Student: The target is a YCII-related domain-containing protein from Chloroflexota: MFVMIYTQGPAWQTVKTVAELPFYREHSKYMRQVFETGQLLMGGPFLDNQGAIAILDVEDEAQARKIVAHDPFVQARVVEPHLHPWHAYFNQYQARTTPSGS

The starting nanobody, numbered sequentially along its chain, is: EVQLVESGGGLVQPGGSLTLSCAASGFTFSDYNMAWYRQAPGKKRELVAFINVDGKIYYMDSVKGRFTISRDNAKNSVYLQMNSLRAEDTAVYYCAAGHVDELESSWGQGTLVTVSS

This is the structural model for those sequences.
């Protein structure tokens, strides 16, 4: 699995909510599509408006980088992506939810 | 290697117009999203206008209706038509290119636009 941390990019604008950022609708639609394929396990904005996190369930870094590169927020440099291979060593979330696709 | 060269900046009066051009070389231009950014002294670089490979366009709110981005894939060029210029538009303007499958962007050296009476 991979963790993606988004930080503010050069196109980031001072806004009241993330929904006011450029390309928000395109970004939201894109992330929903990734989520519906099972490749996004969870994600969302930081409540202090400093960025966002996404947890990607993909086989390798090349696929993870491609998912990130196709994000409209990344393409327009609204956010800077920081991608790391990651293991959910402490994970109670599966105990609270039904796994998708198994 | 991606190379971007901006031109068309200069001194203009408020209410005036300028056309910025960015000539690109060293890559397959049609696979790249293109953008114009600007940076005023002591401020963060901000997105002005963006055009993706499919021609989808975004403008920052303060330039909507005044600025027009366009691309010409046959000439490997992107343009920014700036109308109704204001003092707040004074900045160094940068052309940027990003391959649709890559995370990194390439940047030009910038062209100065000064709006002053």
């Amino acid at each position: 699995m991979f963790v993606m941390i988004y930080t503010q990019g050069p196109a980031w604008q001072t806004v009241k909510t993330v929904a006011e950022l450029p390309f928000y609708r395109e970004h939201s639609k894109y992330m929903r599509q990734v989520f519906e394929t099972g490749q996004l396990l969870m994600g969302g904005p930081f409540l202090d408006n400093q960025g966002a996190i996404a947890i990607l369930d993909v086989e390798d870094e090349a696929q993870a980088r491609k998912i990130v590169a196709h994000d409209p927020f990344v393409q327009a440099r609204v956010v800077e992506p920081h991608l790391h291979p990651w293991h959910a060593y402490f994970n109670q979330y599966q105990a609270r939810t039904t796994p998708s696709g198994s | 290697e991606v190379q971007l060269v901006e031109s068309g900046g200069g001194l203009v009066q408020p209410g005036g117009s300028l056309t910025l051009s960015c000539a690109a070389s060293g890559f397959t231009f049609s696979d790249y999203n293109m953008a114009w950014y600007r940076q005023a002294p002591g401020k963060k670089r901000e997105l002005v206008a963006f055009i993706n490979v499919d021609g989808k366009i975004y403008y920052m709110d303060s330039v909507k209706g005044r600025f027009t981005i366009s691309r010409d894939n046959a000439k490997n060029s992107v343009y920014l038509q700036m109308n109704s210029l204001r003092a707040e538009d004074t900045a160094v303007y940068y052309c940027a290119a990003g391959h649709v499958d890559e995370l990194e962007s390439s940047w030009g050296q910038g062209t100065l636009v000064t709006v002053s009476s």

Tutor: All structures and binding outcomes here are computational estimates, and none has been measured.

Student: What does p.Tyr58Leu, in the binder's CDR2, do in the first trial?

Tutor: It is predicted to strengthen binding, and the variant becomes the incumbent, the design to beat. Tyrosine lies against target Pro22 and Phe23, while the smaller leucine keeps only Pro22. Other contacts shift too: binder Leu47 gains target Pro10, and binder Tyr37 loses a hydrogen bond to target Ala76. The benefit may therefore reflect overall fit.

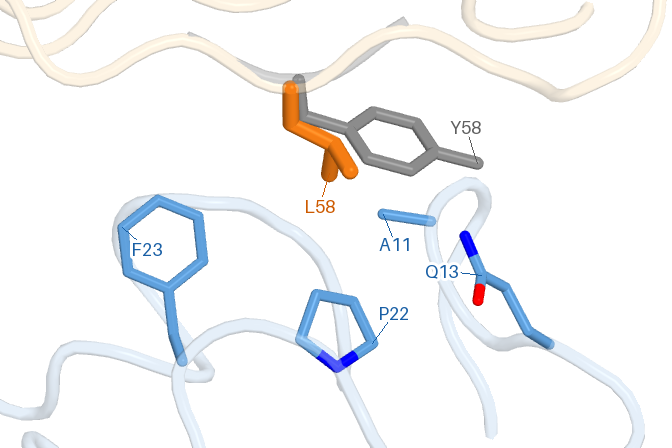
The substitution p.Tyr58Leu is shown with the old side chain gray, the new one orange, and target residues including Pro22 and Phe23 blue. Here and below, any dashes link polar atoms that lie close in one sampled model; some don't hold up in repeat predictions, and the text doesn't count them.

Student: And p.Lys56Ser, in the same loop?

Tutor: Computed binding goes down sharply. Lysine touches target Phe23 and forms a salt bridge with target Glu26. The serine variant has no reliable pose, so the cause is uncertain.

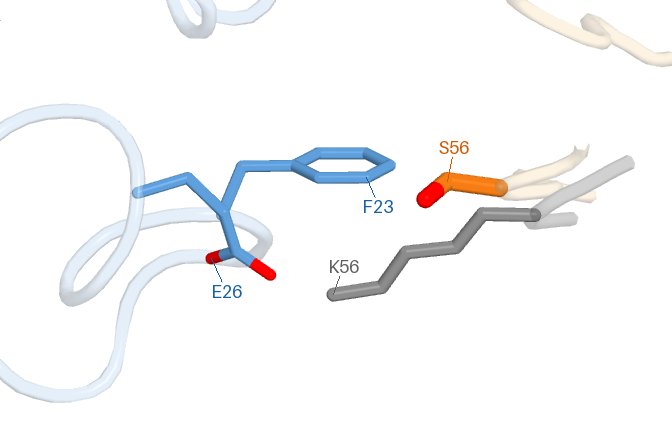
The site of p.Lys56Ser appears with target Phe23 and Glu26.

Student: What about p.Asn33Ile in CDR1 with p.Glu104Tyr in CDR3?

Tutor: The pair ranks far lower and cannot be placed with confidence. Binder Asn33 only grazes target Gln75, whereas binder Glu104 pairs with target Arg65. Losing that negative charge may hurt, but either substitution could be responsible.

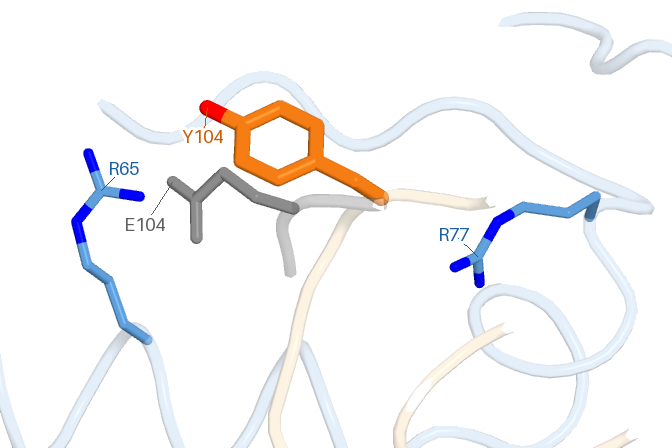
Target Arg65 and Arg77 are drawn around p.Glu104Tyr.

Student: How does p.Leu103Gln fare with p.Glu104Asp?

Tutor: Predicted binding is greatly reduced, with no dependable pose. Binder Leu103 rests on a target helix at Arg65, Val68 and Ala69. Glutamine brings a polar amide to this largely nonpolar patch, and aspartate shortens the reach toward Arg65, so both are suspects.

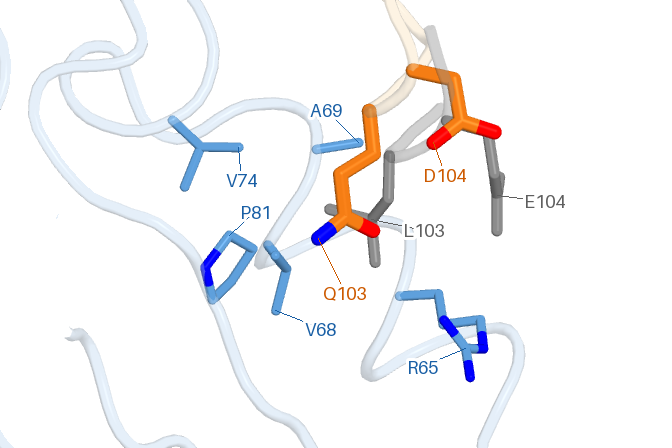
This view shows p.Leu103Gln and p.Glu104Asp near target Arg65, Val68 and Ala69.

Student: What happens with p.Leu58His?

Tutor: It ranks lower, so leucine stays. Histidine touches target Phe23 as well as Pro22, while binder Lys56 loses Phe23 and binder Leu47 loses target Pro10. Like tyrosine, this ring may suit the surrounding packing less well than leucine does.

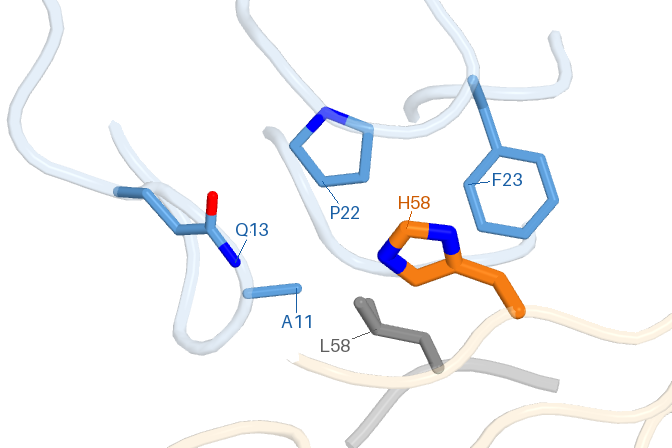
Target Pro22 and Phe23 accompany p.Leu58His.

Student: And p.Ser105Leu, in CDR3?

Tutor: Computed binding goes up, and the substitution is carried forward. Serine scarcely reaches target Arg77, but leucine lies against it, and binder Leu103 gains a backbone hydrogen bond to the same arginine. A longer side chain plausibly helps seat the loop.

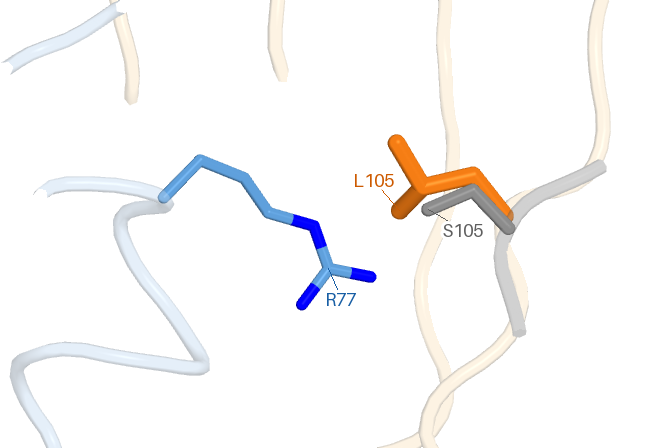
Here p.Ser105Leu is drawn beside target Arg77.

Student: What comes of p.Asn33Ile together with p.Leu58Ala?

Tutor: They are predicted to weaken binding greatly, leaving no trustworthy pose. In the incumbent, Leu58 contacts target Ala11, Pro22 and Phe23, which alanine may be too short to cover. Yet p.Asn33Ile also features in an earlier steep drop, so the blame cannot be assigned.

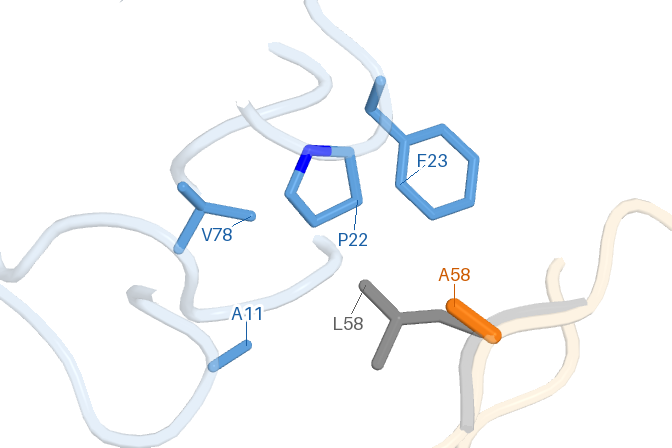
The close-up shows p.Leu58Ala with target Ala11, Pro22 and Phe23.

Student: What about p.Asn33Asp alone?

Tutor: It ranks far lower, and its placement is unreliable. Asparagine's faint contact with target Gln75 does not explain so large an effect. The added charge or an altered loop shape might.

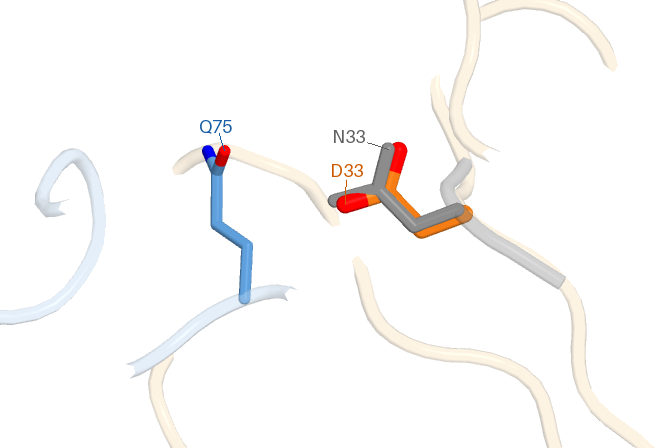
Target Gln75 is shown near p.Asn33Asp.

Student: Suppose p.Glu104Asp comes with p.Leu105Tyr?

Tutor: Predicted binding is reduced. Tyrosine keeps the contact with target Arg77 and adds a hydrogen bond to the backbone of target Gln75, but aspartate loses the salt bridge to target Arg65. The shorter acid is a plausible cause, though this trial does not isolate it.

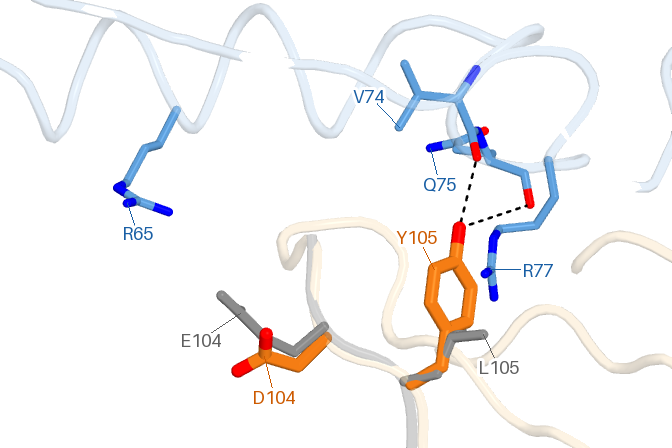
Both p.Glu104Asp and p.Leu105Tyr appear with target Arg65, Gln75 and Arg77.

Student: How does p.Lys56Ala compare with the incumbent?

Tutor: Predicted binding is essentially unchanged, and lysine is retained. Alanine still touches target Phe23 but gives up the salt bridge to target Glu26. That bridge seems dispensable here, so its loss alone is a poor explanation for the serine result, although that trial starts from an earlier incumbent.

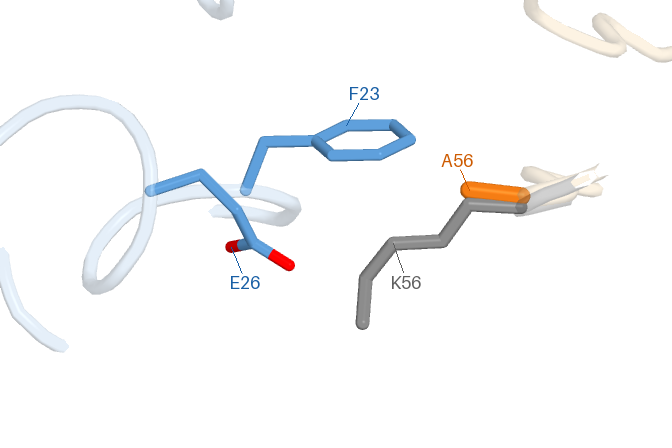
The site of p.Lys56Ala is drawn with target Phe23 and Glu26.

Student: And p.Phe50Met, in CDR2?

Tutor: Computed binding goes down. Phenylalanine spans target Phe23, Gln75 and Ala76, while methionine loses Gln75. A broad, rigid ring probably fills this space better than a flexible chain.

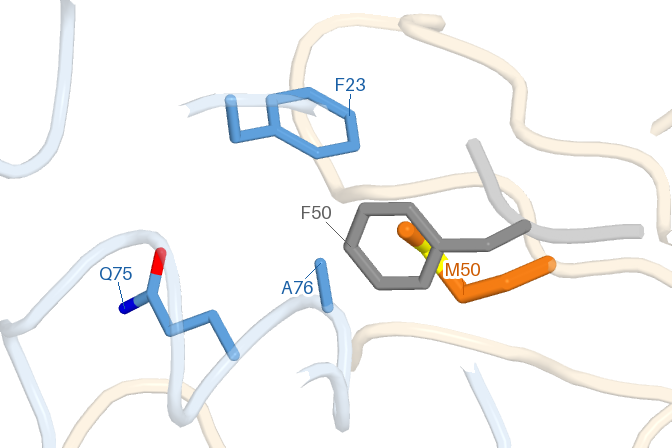
Target Phe23, Gln75 and Ala76 surround p.Phe50Met.

Student: What do p.Val100Ala and p.Glu102Asp do in CDR3?

Tutor: Together they rank far lower, with no convincing pose. Binder Val100 makes a backbone hydrogen bond to target Gln75, and binder Glu102 only brushes target Ala69. Alanine could in principle keep that bond, so these contacts leave the drop unexplained.

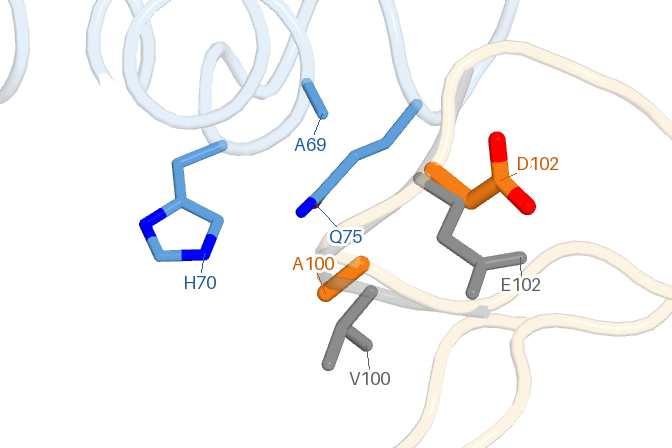
This view places p.Val100Ala and p.Glu102Asp beside target Ala69, His70 and Gln75.

Student: What about p.Leu103Ile with p.Leu105Gln?

Tutor: Predicted binding is improved, and both enter the incumbent. Isoleucine keeps the packing on target Arg65, Val68 and Ala69 and the backbone hydrogen bond to target Arg77. Glutamine lies against Arg77 just as leucine does. With the same partners throughout, the contacts do not explain the gain, and neither substitution can take sole credit.

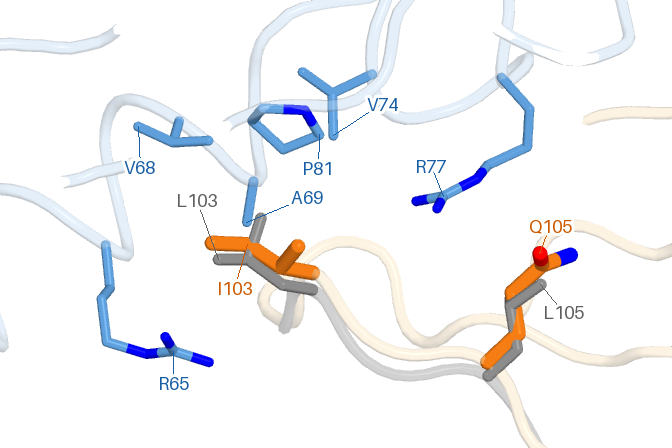
Target Arg65, Val68, Ala69 and Arg77 are drawn with p.Leu103Ile and p.Leu105Gln.

Student: And p.Lys56Met with p.Ile103Glu?

Tutor: Computed binding falls steeply, and no reliable pose emerges. Methionine cannot form lysine's salt bridge to target Glu26, and glutamate brings a charge to the patch around target Val68 and Ala69. Since alanine is tolerated at binder position 56, glutamate seems the likelier cause, but the serine result leaves room for doubt.

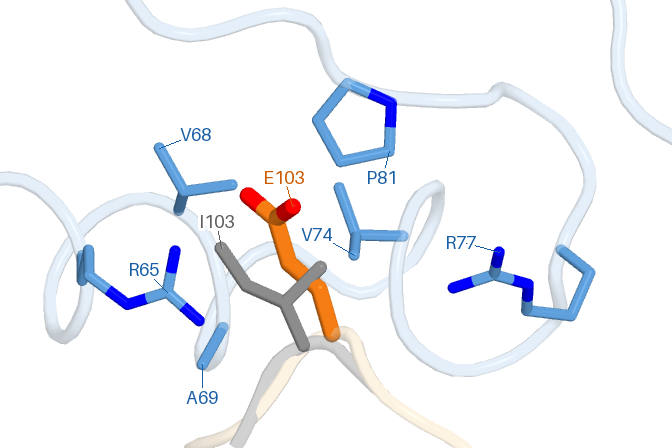
The close-up shows p.Ile103Glu near target Arg65, Val68 and Ala69.

Student: How does p.Phe50Met fare in the present incumbent?

Tutor: It again ranks lower. Methionine now keeps only target Ala76, losing both Phe23 and Gln75. The same outcome in two backgrounds supports a preference for the ring.

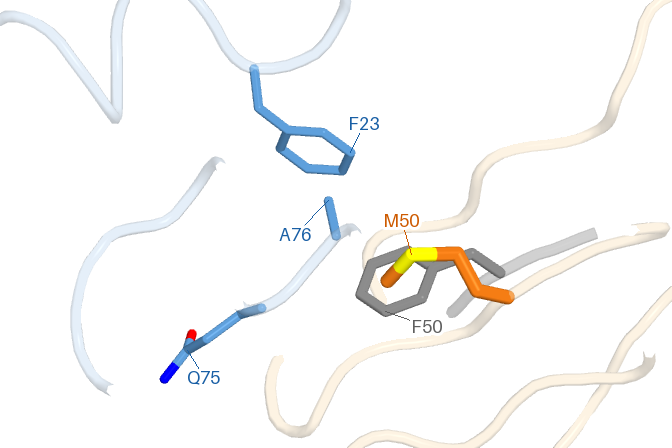
Here p.Phe50Met appears with target Phe23, Gln75 and Ala76.

Student: What does p.Ile103Asp do?

Tutor: It is predicted to weaken binding severely, and the variant cannot be positioned confidently. Isoleucine covers target Val68 and Ala69, where burying a short, charged side chain would probably be costly, even with target Arg65 nearby. That fits the paired trials with glutamine and glutamate at this position.

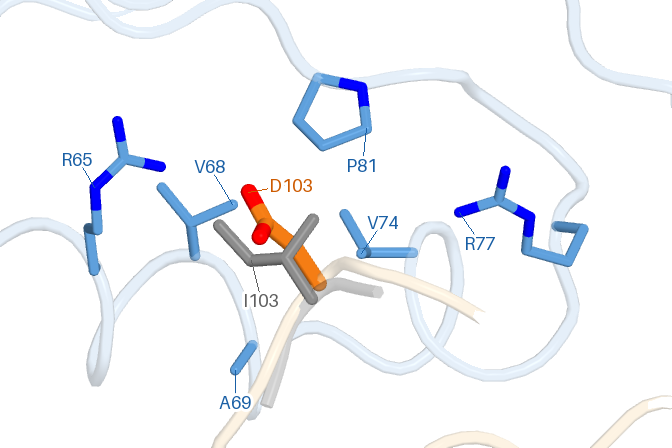
Target Arg65, Val68 and Ala69 frame p.Ile103Asp.

Student: And p.Glu104Gln?

Tutor: Predicted binding is reduced. The salt bridge to target Arg65 gives way to glancing contacts with target Arg65 and Arg77. Glutamine has about the same length as glutamate, which suggests that the charge itself matters.

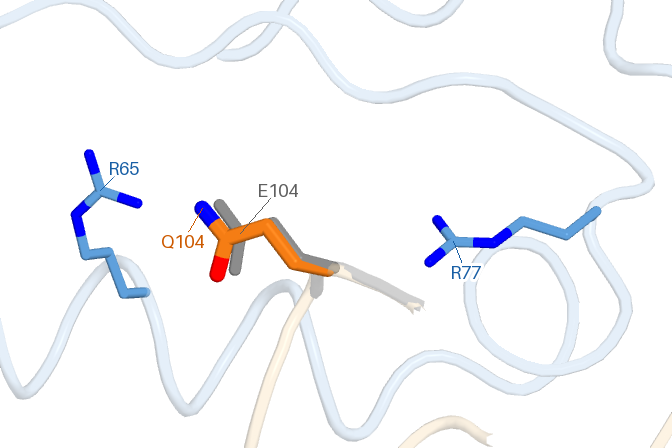
The site of p.Glu104Gln is shown with target Arg65 and Arg77.

Student: Which design ranks highest overall?

Tutor: The one carrying p.Tyr58Leu, p.Leu103Ile and p.Ser105Gln relative to the start. Its predicted binding is greatly improved, and its interface is modelled with moderate confidence. Its sequence is: EVQLVESGGGLVQPGGSLTLSCAASGFTFSDYNMAWYRQAPGKKRELVAFINVDGKILYMDSVKGRFTISRDNAKNSVYLQMNSLRAEDTAVYYCAAGHVDEIEQSWGQGTLVTVSS

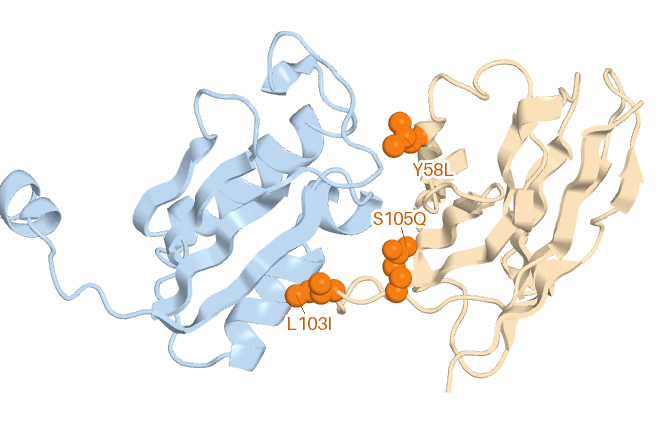
The whole final complex shows the target in pale blue, the binder in pale orange, and the side chains that differ from the start as orange spheres.

Student: What does this target want from a binder?

Tutor: In CDR3, the predictions favor a branched hydrophobic residue at 103 against target Val68 and Ala69, and glutamate at 104, with the charge and reach for target Arg65. At 105 they favor a side chain long enough to lie against target Arg77, either leucine or, alongside Ile103, glutamine. Binder Val100 and Asp101 add hydrogen bonds to target Gln75 and His70, respectively.

In CDR2, they favor phenylalanine at 50 across target Phe23, Gln75 and Ala76, and leucine at 58 beside target Pro22 and Phe23. The binder's framework residues Tyr37, Leu47 and Met60 cover target Pro10 and Ala11, though no trial varies them.

They disfavor polar or acidic residues at binder position 103, loss of the charge at 104, methionine at 50, and tyrosine or histidine at 58. Position 56 accepts lysine or alanine, but serine fares badly. Binder Asn33 and the Val100 and Glu102 pair are best kept, since even residues with little side-chain contact can matter greatly to computed binding.